Side-chain replacements in a minibinder against FliJ

The target was the flagellar protein FliJ from Puniceibacterium.

Target sequence: MSTEFDDIREITAIMEERALAKHRDVLAQEAAVNREIVEIEKLRYQTLRQDDGAQARRMLGADGLWQGWLAQRRMHLNQDLAMLRVRKADSLHAAQTAFARHQVTTNLASDARAEQHQRRISQSERRLEEGFHADPDGWDSV

Starting minibinder sequence: SSELLSTRGLEIPREFLVKILQARAGMSEEEAEETVRRIAETLERRGEATEDGFFSAVAKVVARRRAQ

Predicted structure:
């Protein structure tokens, strides 16, 4: 049986689930950027092979361009990470707010159900008292 | 967002090869990207998609552009 708060409890549950999903997505993006930074650092300490193909690499100046490219890529990844950390704080706050609102509506629905149950008990007690005097058949229908 | 492309052997991103063509052959980004794509397709058909194969192919393109 629905109470007057069951619908809003369900709405706030959906909103909490959406806020948590958004926060998990931001965490996943942060983890992906961190993994790329680790990979860039590994590549920075590796040297390009020095074998018979090295003439093409020397002609192109590939080693210098490689280190510059890695440094620039790392700088951009660090900028992305800083931005994601701001978004992480925002999505965490939104998730905490949505959780608190759902908890409030859960408590309201629980309180309303308890009040409804008490009213039914009181009405049932009155019907038993009235049925004894007014409607003997009430005993048969229990 | 970064795109790190696997090549056989050392992982050389295609974006780095694009950078080389821009810096050494004066290509626009679009032209360099198309050139790298064509190099990759050619080398894959030949079974030569190695680090050395890519640098050699890029060096030949740079040399041809500078001769023009």
């Amino acid at each position: 049986m629905s109470t007057e708060f069951d619908d809003i409890r369900e709405i706030t549950a959906i909103m909490e689930e959406r806020a948590l999903a958004k926060h998990r997505d931001v965490l996943a993006q942060e983890a992906a950027v961190n993994r790329e930074i680790v990979e860039i650092e590994k590549l920075r300490y590796q040297t390009l092979r020095q074998d018979d193909g090295a003439q093409a690499r020397r002609m192109l100046g590939a080693d210098g361009l490689w280190q510059g490219w890695l440094a620039q890529r790392r700088m951009h990844l660090n900028q992305d990470l800083a931005m994601l950390r701001v978004r992480k704080a925002d999505s965490l706050h939104a998730a905490q707010t949505a959780f608190a609102r759902h908890q409030v509506t859960t408590n309201l629905a629980s309180d309303a159900r308890a009040e409804q149950h008490q009213r039914r008990i009181s009405q049932s007690e009155r019907r038993l008292e009235e049925g004894f005097h007014a409607d003997p058949d009430g005993w048969d229908s229990v | 967002s970064s795109e790190l492309l696997s090549t056989r052997g050392l992982e050389i991103p295609r974006e780095f090869l694009v950078k080389i063509l821009q810096a050494r052959a004066g290509m626009s980004e679009e032209e360099a990207e198309e050139t790298v794509r064509r190099i990759a397709e050619t080398l894959e058909r030949r079974g030569e998609a190695t680090e050395d194969g890519f640098f050699s192919a890029v060096a030949k393109v740079v040399a041809r552009r500078r001769a023009q």

Every structure here was predicted, and every statement about binding was inferred from those models rather than measured.

Trial 1. The replacements F16M, F55L, V58Q and A59F together scored below the starting design. Binder F16, in helix 1, had rested against target L65, W66 and W69. In helix 3, binder F55 had contacted target R57 and A62, while V58 and A59 both met target L60. The variant had no reliable pose. Removing aromatic rings, adding a polar group and enlarging an alanine could each have disturbed this mostly nonpolar packing.

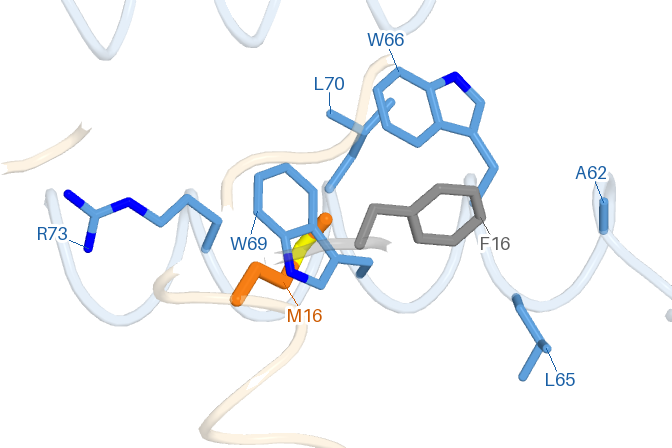
F16M laid onto the parent pose near target L65, W66 and W69, with the old side chain gray, the new one orange and target residues blue. Each close-up shows one of several predicted models, with close polar atoms joined by dashes; only those that persist from model to model count as bonds in the text.

Trial 2. With L4Y, K19L, R24D and D52F, predicted affinity fell. Binder R24 had hydrogen-bonded to the backbone of target L60, K19 had lain against target W69, and binder D52 had formed a salt bridge with target R57. Binder L4, in a loop, had only grazed the target. Aspartate cannot donate arginine's hydrogen bond and phenylalanine cannot pair with a charge, but without a dependable model neither loss could be singled out.

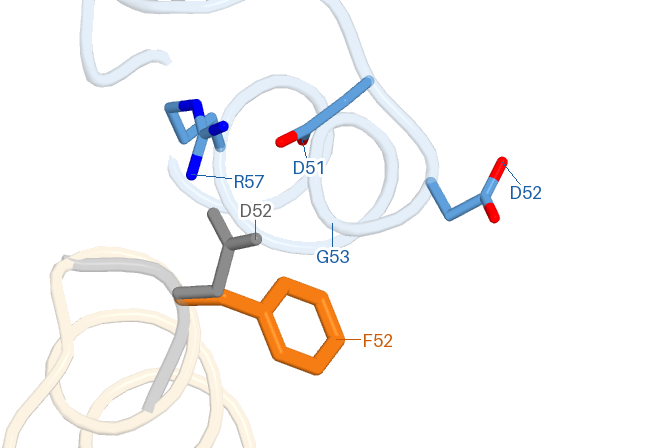
D52F laid onto the parent pose, with target D51, D52, G53 and R57.

Trial 3. The combination P13A, F16R, E51D and S56Q was predicted to bind worse. Binder P13 and F16 had both leaned on target W66 and W69, whereas binder E51 and S56 made only marginal contact. The variant could not be placed with confidence. Putting a charged arginine into the hydrophobic patch around F16 was a plausible cause, though it was not tested alone.

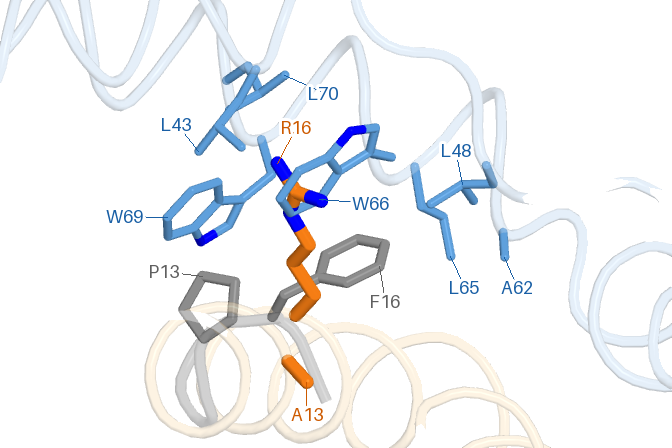
F16R and P13A laid onto the parent pose, near target L65, W66 and W69.

Trial 4. The predicted effect of I12L with R24Y was negative. Binder I12 had just brushed target L48, while R24 had both bonded to the backbone of target L60 and lain along L65. Tyrosine lacks arginine's flexible reach and positive charge, which made it the likelier culprit, but the pose was too uncertain to confirm this.

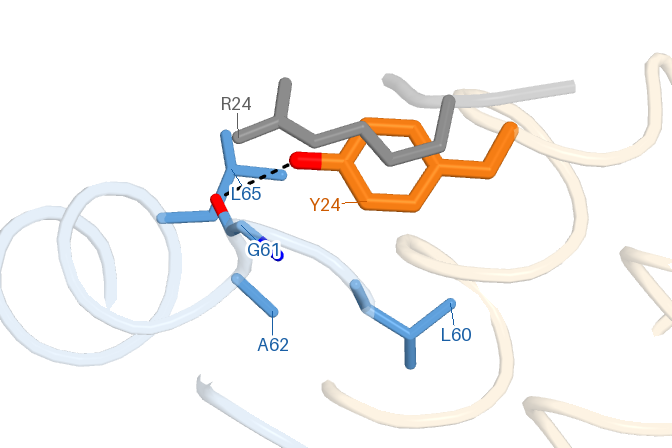
R24Y beside target L60, G61, A62 and L65.

Trial 5. F55D and A59L, both in helix 3, were predicted to be harmful as a pair. Binder F55 had covered target R57 and A62, and A59 had sat against target A56 and L60. Aspartate might in principle pair with R57, but it gives up the broad nonpolar face of phenylalanine. No trustworthy pose emerged to separate the two effects.

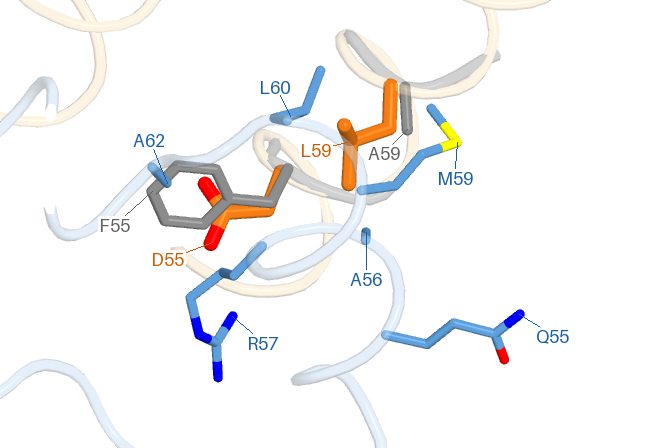
A59L and F55D laid onto the parent pose, near target A56, R57, L60 and A62.

Trial 6. D52N alone was predicted to be harmless, scoring about level with the parent sequence, and was not kept. Binder D52 had formed a salt bridge with target R57 but also sat close to the like charge of target D51. The neutral asparagine gave up both and only skimmed target A54 and R57. The lost attraction and the relieved repulsion may have roughly cancelled.

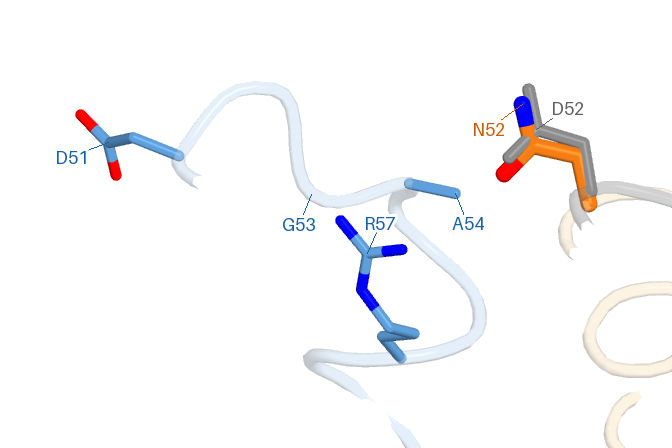
D52N with target D51, G53, A54 and R57.

Trial 7. Predicted affinity fell with the single replacement F16L. The binder's phenylalanine had packed against target L65, W66 and W69, and the leucine variant had no convincing pose. Because leucine is also hydrophobic, the result suggested that greasiness alone was not enough here. The size and flat shape of the ring probably mattered beside the tryptophans.

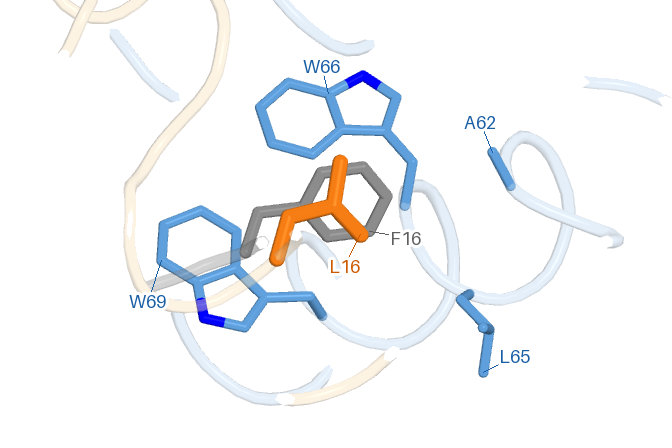
F16L among target A62, L65, W66 and W69.

Trial 8. R24W scored below the parent sequence. Binder R24 had reached the backbone of target L60 while its long stem lay on L65; with tryptophan, the placement became unreliable. Along with the earlier aspartate and tyrosine variants, this suggested a need for a long, flexible hydrogen-bond donor that a rigid ring could not meet.

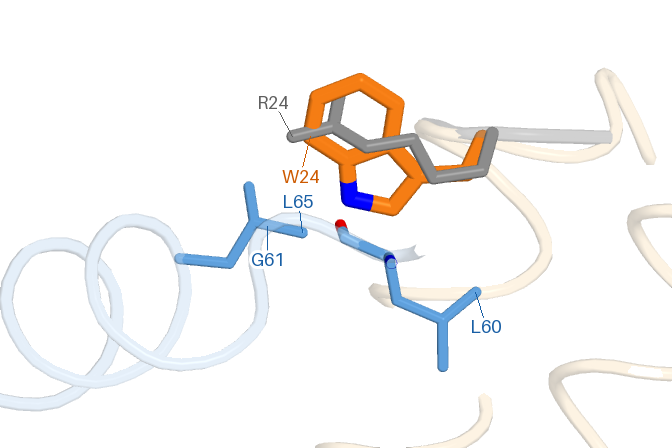
R24W laid onto the parent pose, near target L60, G61 and L65.

Trial 9. E51M with A59L was predicted to bind better, and this variant became the parent sequence. Binder E51 had hardly engaged the target, whereas M51 packed against target T47 and D52 and made a backbone hydrogen bond to the latter. Binder L59 kept the alanine's contacts with target A56 and L60 and added target M59, and binder F16 now reached target A62. Binder D52 lost its salt bridge, traded an unfavorable neighbor, target D51, for another, target D52, and gained a backbone hydrogen bond to that residue. Added nonpolar packing may explain the gain, though neither replacement was isolated. A59L had also appeared in trial 5, which cast more suspicion on F55D there.

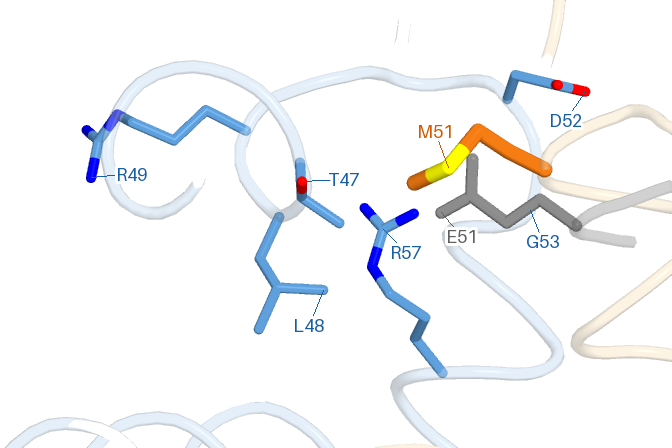
E51M near target T47, L48, R49 and D52.

Trial 10. For S56Y, the predicted effect was negative. Binder S56 had only lightly touched target A56, and the tyrosine variant gave no dependable pose. So faint a contact did not explain the result, although a large ring may have been hard to fit so close to the target helix.

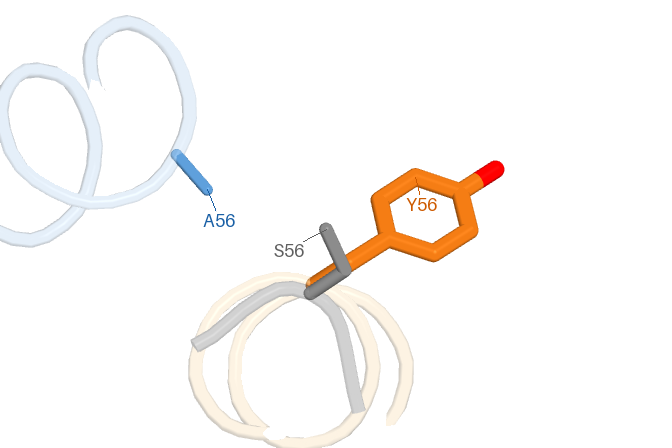
S56Y beside target A56.

Trial 11. The set S1D, L10A, E15R and F55L was predicted to bind worse than the parent sequence. Binder L10 had packed on target Q46 and Q50, E15 on W69, and F55 on L48 and R57, while S1 had been peripheral. Shrinking L10 and F55 removed nonpolar surface, and reversing the charge at position 15 may have added to the cost. The uncertain model left the blame unassigned.

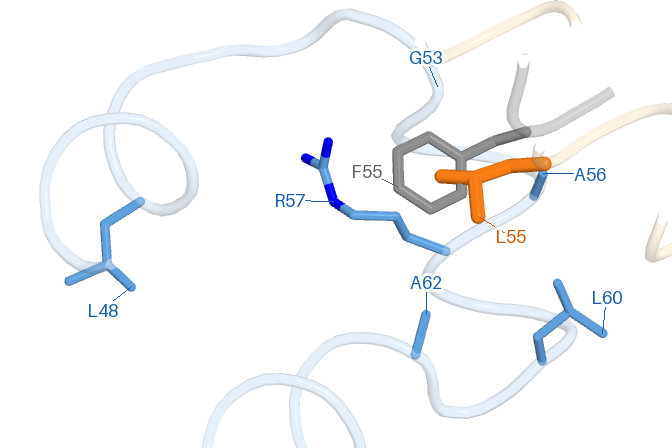
F55L near target L48, A56, R57 and L60.

Trial 12. With P13L alone, predicted affinity rose sharply, and the replacement was carried forward. Binder P13 had touched target W66 and W69; L13 packed only on W66, and the whole pose shifted. Binder S6 gained a hydrogen bond to target E39, while R8 packed on E39 and formed a salt bridge with E36. Binder E15, I20 and A23 lost their packing on target W69, L60 and L65, respectively. In the new arrangement, binder I12 lay against target I40, L43 and R73, and E15 paired with R73. Leucine supplies the backbone hydrogen bond that proline cannot, as well as a larger nonpolar side chain, so it may have let helix 1 settle differently. The benefit seemed to extend well beyond the replaced residue.

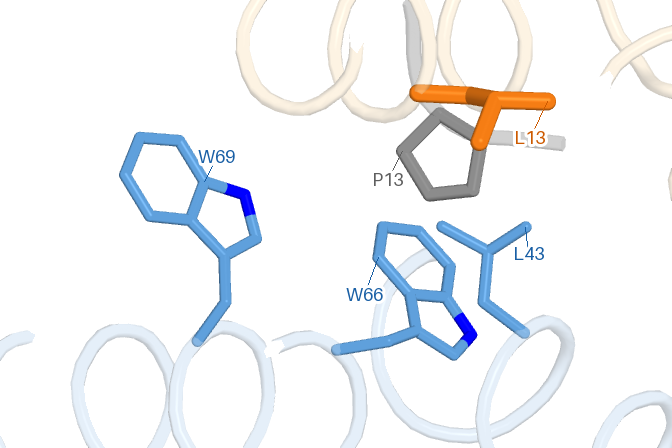
P13L with target L43, W66 and W69.

Trial 13. L10M, I12A, F16Y and D52S together scored far below the new parent sequence, and no reliable pose remained. Binder L10 had no consistent contact by then, and binder D52 had sat against target D52 and G53. The more likely losses were at binder I12, where alanine would cover much less of target I40 and L43, and at F16, where tyrosine brought a hydroxyl toward target A62, L65, W66 and W69.

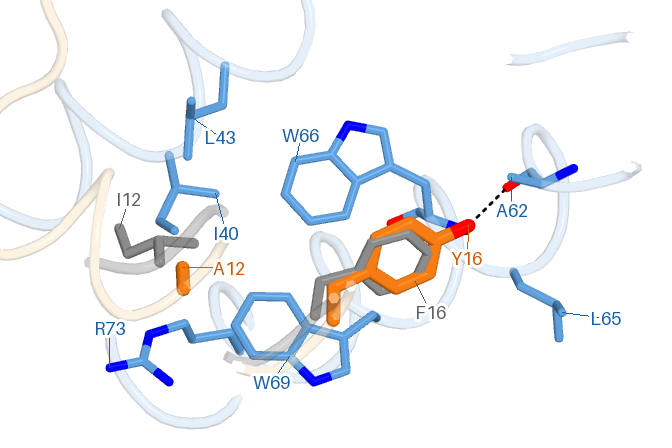
F16Y and I12A near target I40, L43, L65, W66 and W69.

Trial 14. L5H, I12W, E15D and V58W were predicted to be very harmful in combination. Tryptophan may have been too bulky both for binder I12's place against target I40, L43 and R73 and for V58's place on L60. Aspartate kept the charge of binder E15 but had less reach toward target R73, and binder L5 had made little contact. With no credible pose, these explanations stayed tentative.

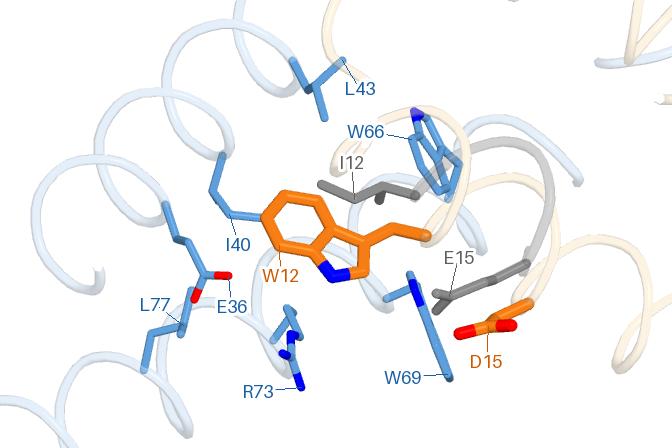
I12W and E15D near target I40, L43, W69 and R73.

Trial 15. Predicted affinity fell steeply with I12E, L13V, R24M and S56F. Glutamate put a charge where binder I12 had met target I40 and L43, and valine shortened the side chain facing target W66. Methionine could not reproduce R24's hydrogen bonds to the backbone of target L60 and G61, and position 56 again received a large ring. Any of these could have contributed, since the variant was not confidently placed.

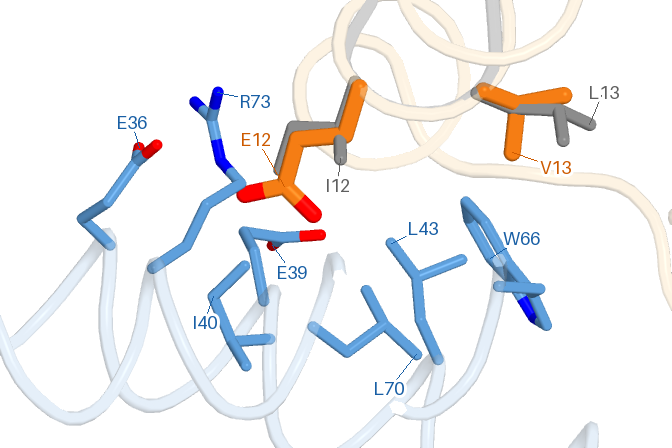
I12E and L13V laid onto the parent pose, near target I40, L43, W66 and R73.

Trial 16. I12T, E15Q, F16D and F55H had a strongly negative predicted effect. Binder I12, F16 and F55, the last of which had packed on target R57 and W66, all became more polar. Glutamine also removed the charge that had paired binder E15 with target R73. The lack of a dependable pose was consistent with an interface that relied heavily on hydrophobic contact.

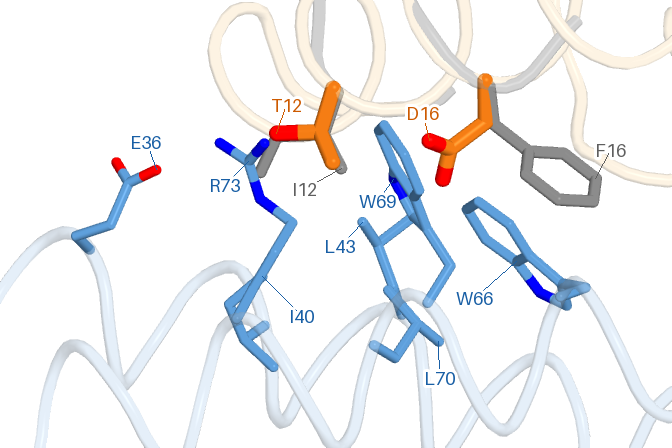
I12T and F16D laid onto the parent pose, near target I40, L43, W66 and W69.

Trial 17. The variant with S6Y and M51Q was predicted to bind worse. Binder Y6 only grazed target E39, losing the serine's hydrogen bond, and R8 no longer packed on E39. Binder M51 had lain against target L43, Q46, T47 and W66. Q51 still packed on W66 and hydrogen-bonded to it, to Q46 and T47, and to the backbone of L43. Binder D52 also came near the like charge of target D51. The new hydrogen bonds evidently did not offset the losses, perhaps because a buried amide must give up its bonds to water, though S6Y could also have been responsible.

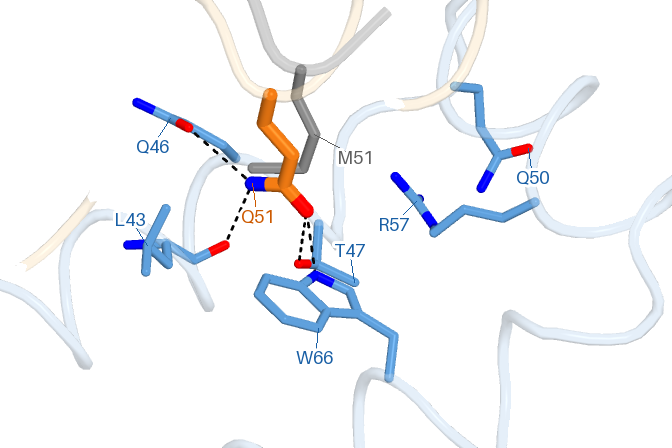
M51Q among target L43, Q46, T47 and W66.

Trial 18. G53K, F54L, S56V and L59A together scored above the parent sequence and were kept. Binder V56 packed on target D52, where serine had only brushed target A56. Returning to alanine at binder position 59 gave up target M59 but retained A56 and L60, so the leucine was not essential in this setting. Binder I20 regained target L60 while V58 lost it, and binder D52 left target G53 and approached target D51. Binder positions 53 and 54 had no steady contact before or after, so any effect there was probably indirect. These mixed changes did not clearly explain the gain.

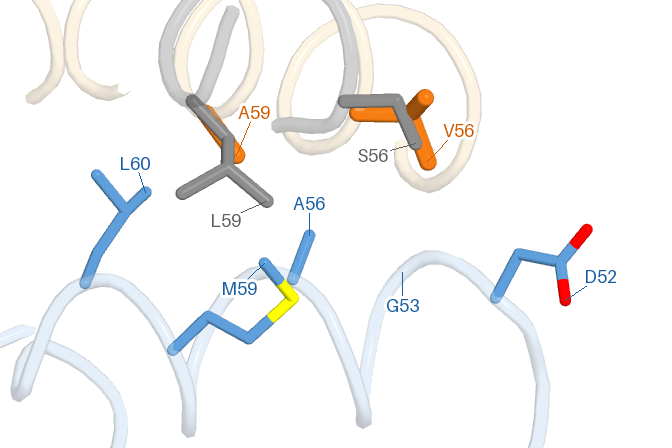
L59A and S56V near target D52, A56, M59 and L60.

The design from trial 18 was the best overall. It carried P13L, E51M, G53K, F54L and S56V, had a confidently modelled interface, and was predicted to bind far better than the starting design.

Final sequence: SSELLSTRGLEILREFLVKILQARAGMSEEEAEETVRRIAETLERRGEATMDKLFVAVAKVVARRRAQ

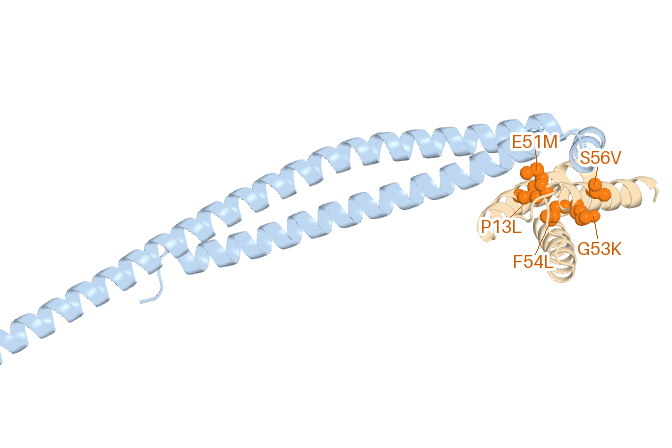
The final complex, with the target pale blue, the binder pale orange and the side chains that differ from the start shown as orange spheres.

For this target, the predictions favored a hydrophobic center built around target L65, W66 and W69. Binder position 16 did best with phenylalanine and position 13 with leucine, both supported by single replacements. Grouped replacements gave weaker support for isoleucine at 12 against target I40 and L43, methionine at 51 against L43, Q46 and W66, and phenylalanine at 55 against R57 and W66. Binder I20, A59 and V62 covered target L60, and K19 lay on W69.

Around that center, the models favored arginine at binder position 24 for the backbone of target L60 and G61. They also paired binder R8 with target E36, E15 with R73, and S6 with E39, although these pairs were not tested individually. Binder position 52, near the target's aspartates, tolerated losing its charge in the starting pose. The predictions argued against proline at 13, a smaller or polar residue at 16, large rings at 24 or 56, and, less directly, polar groups in place of the nonpolar side chains at 12, 51 and 55.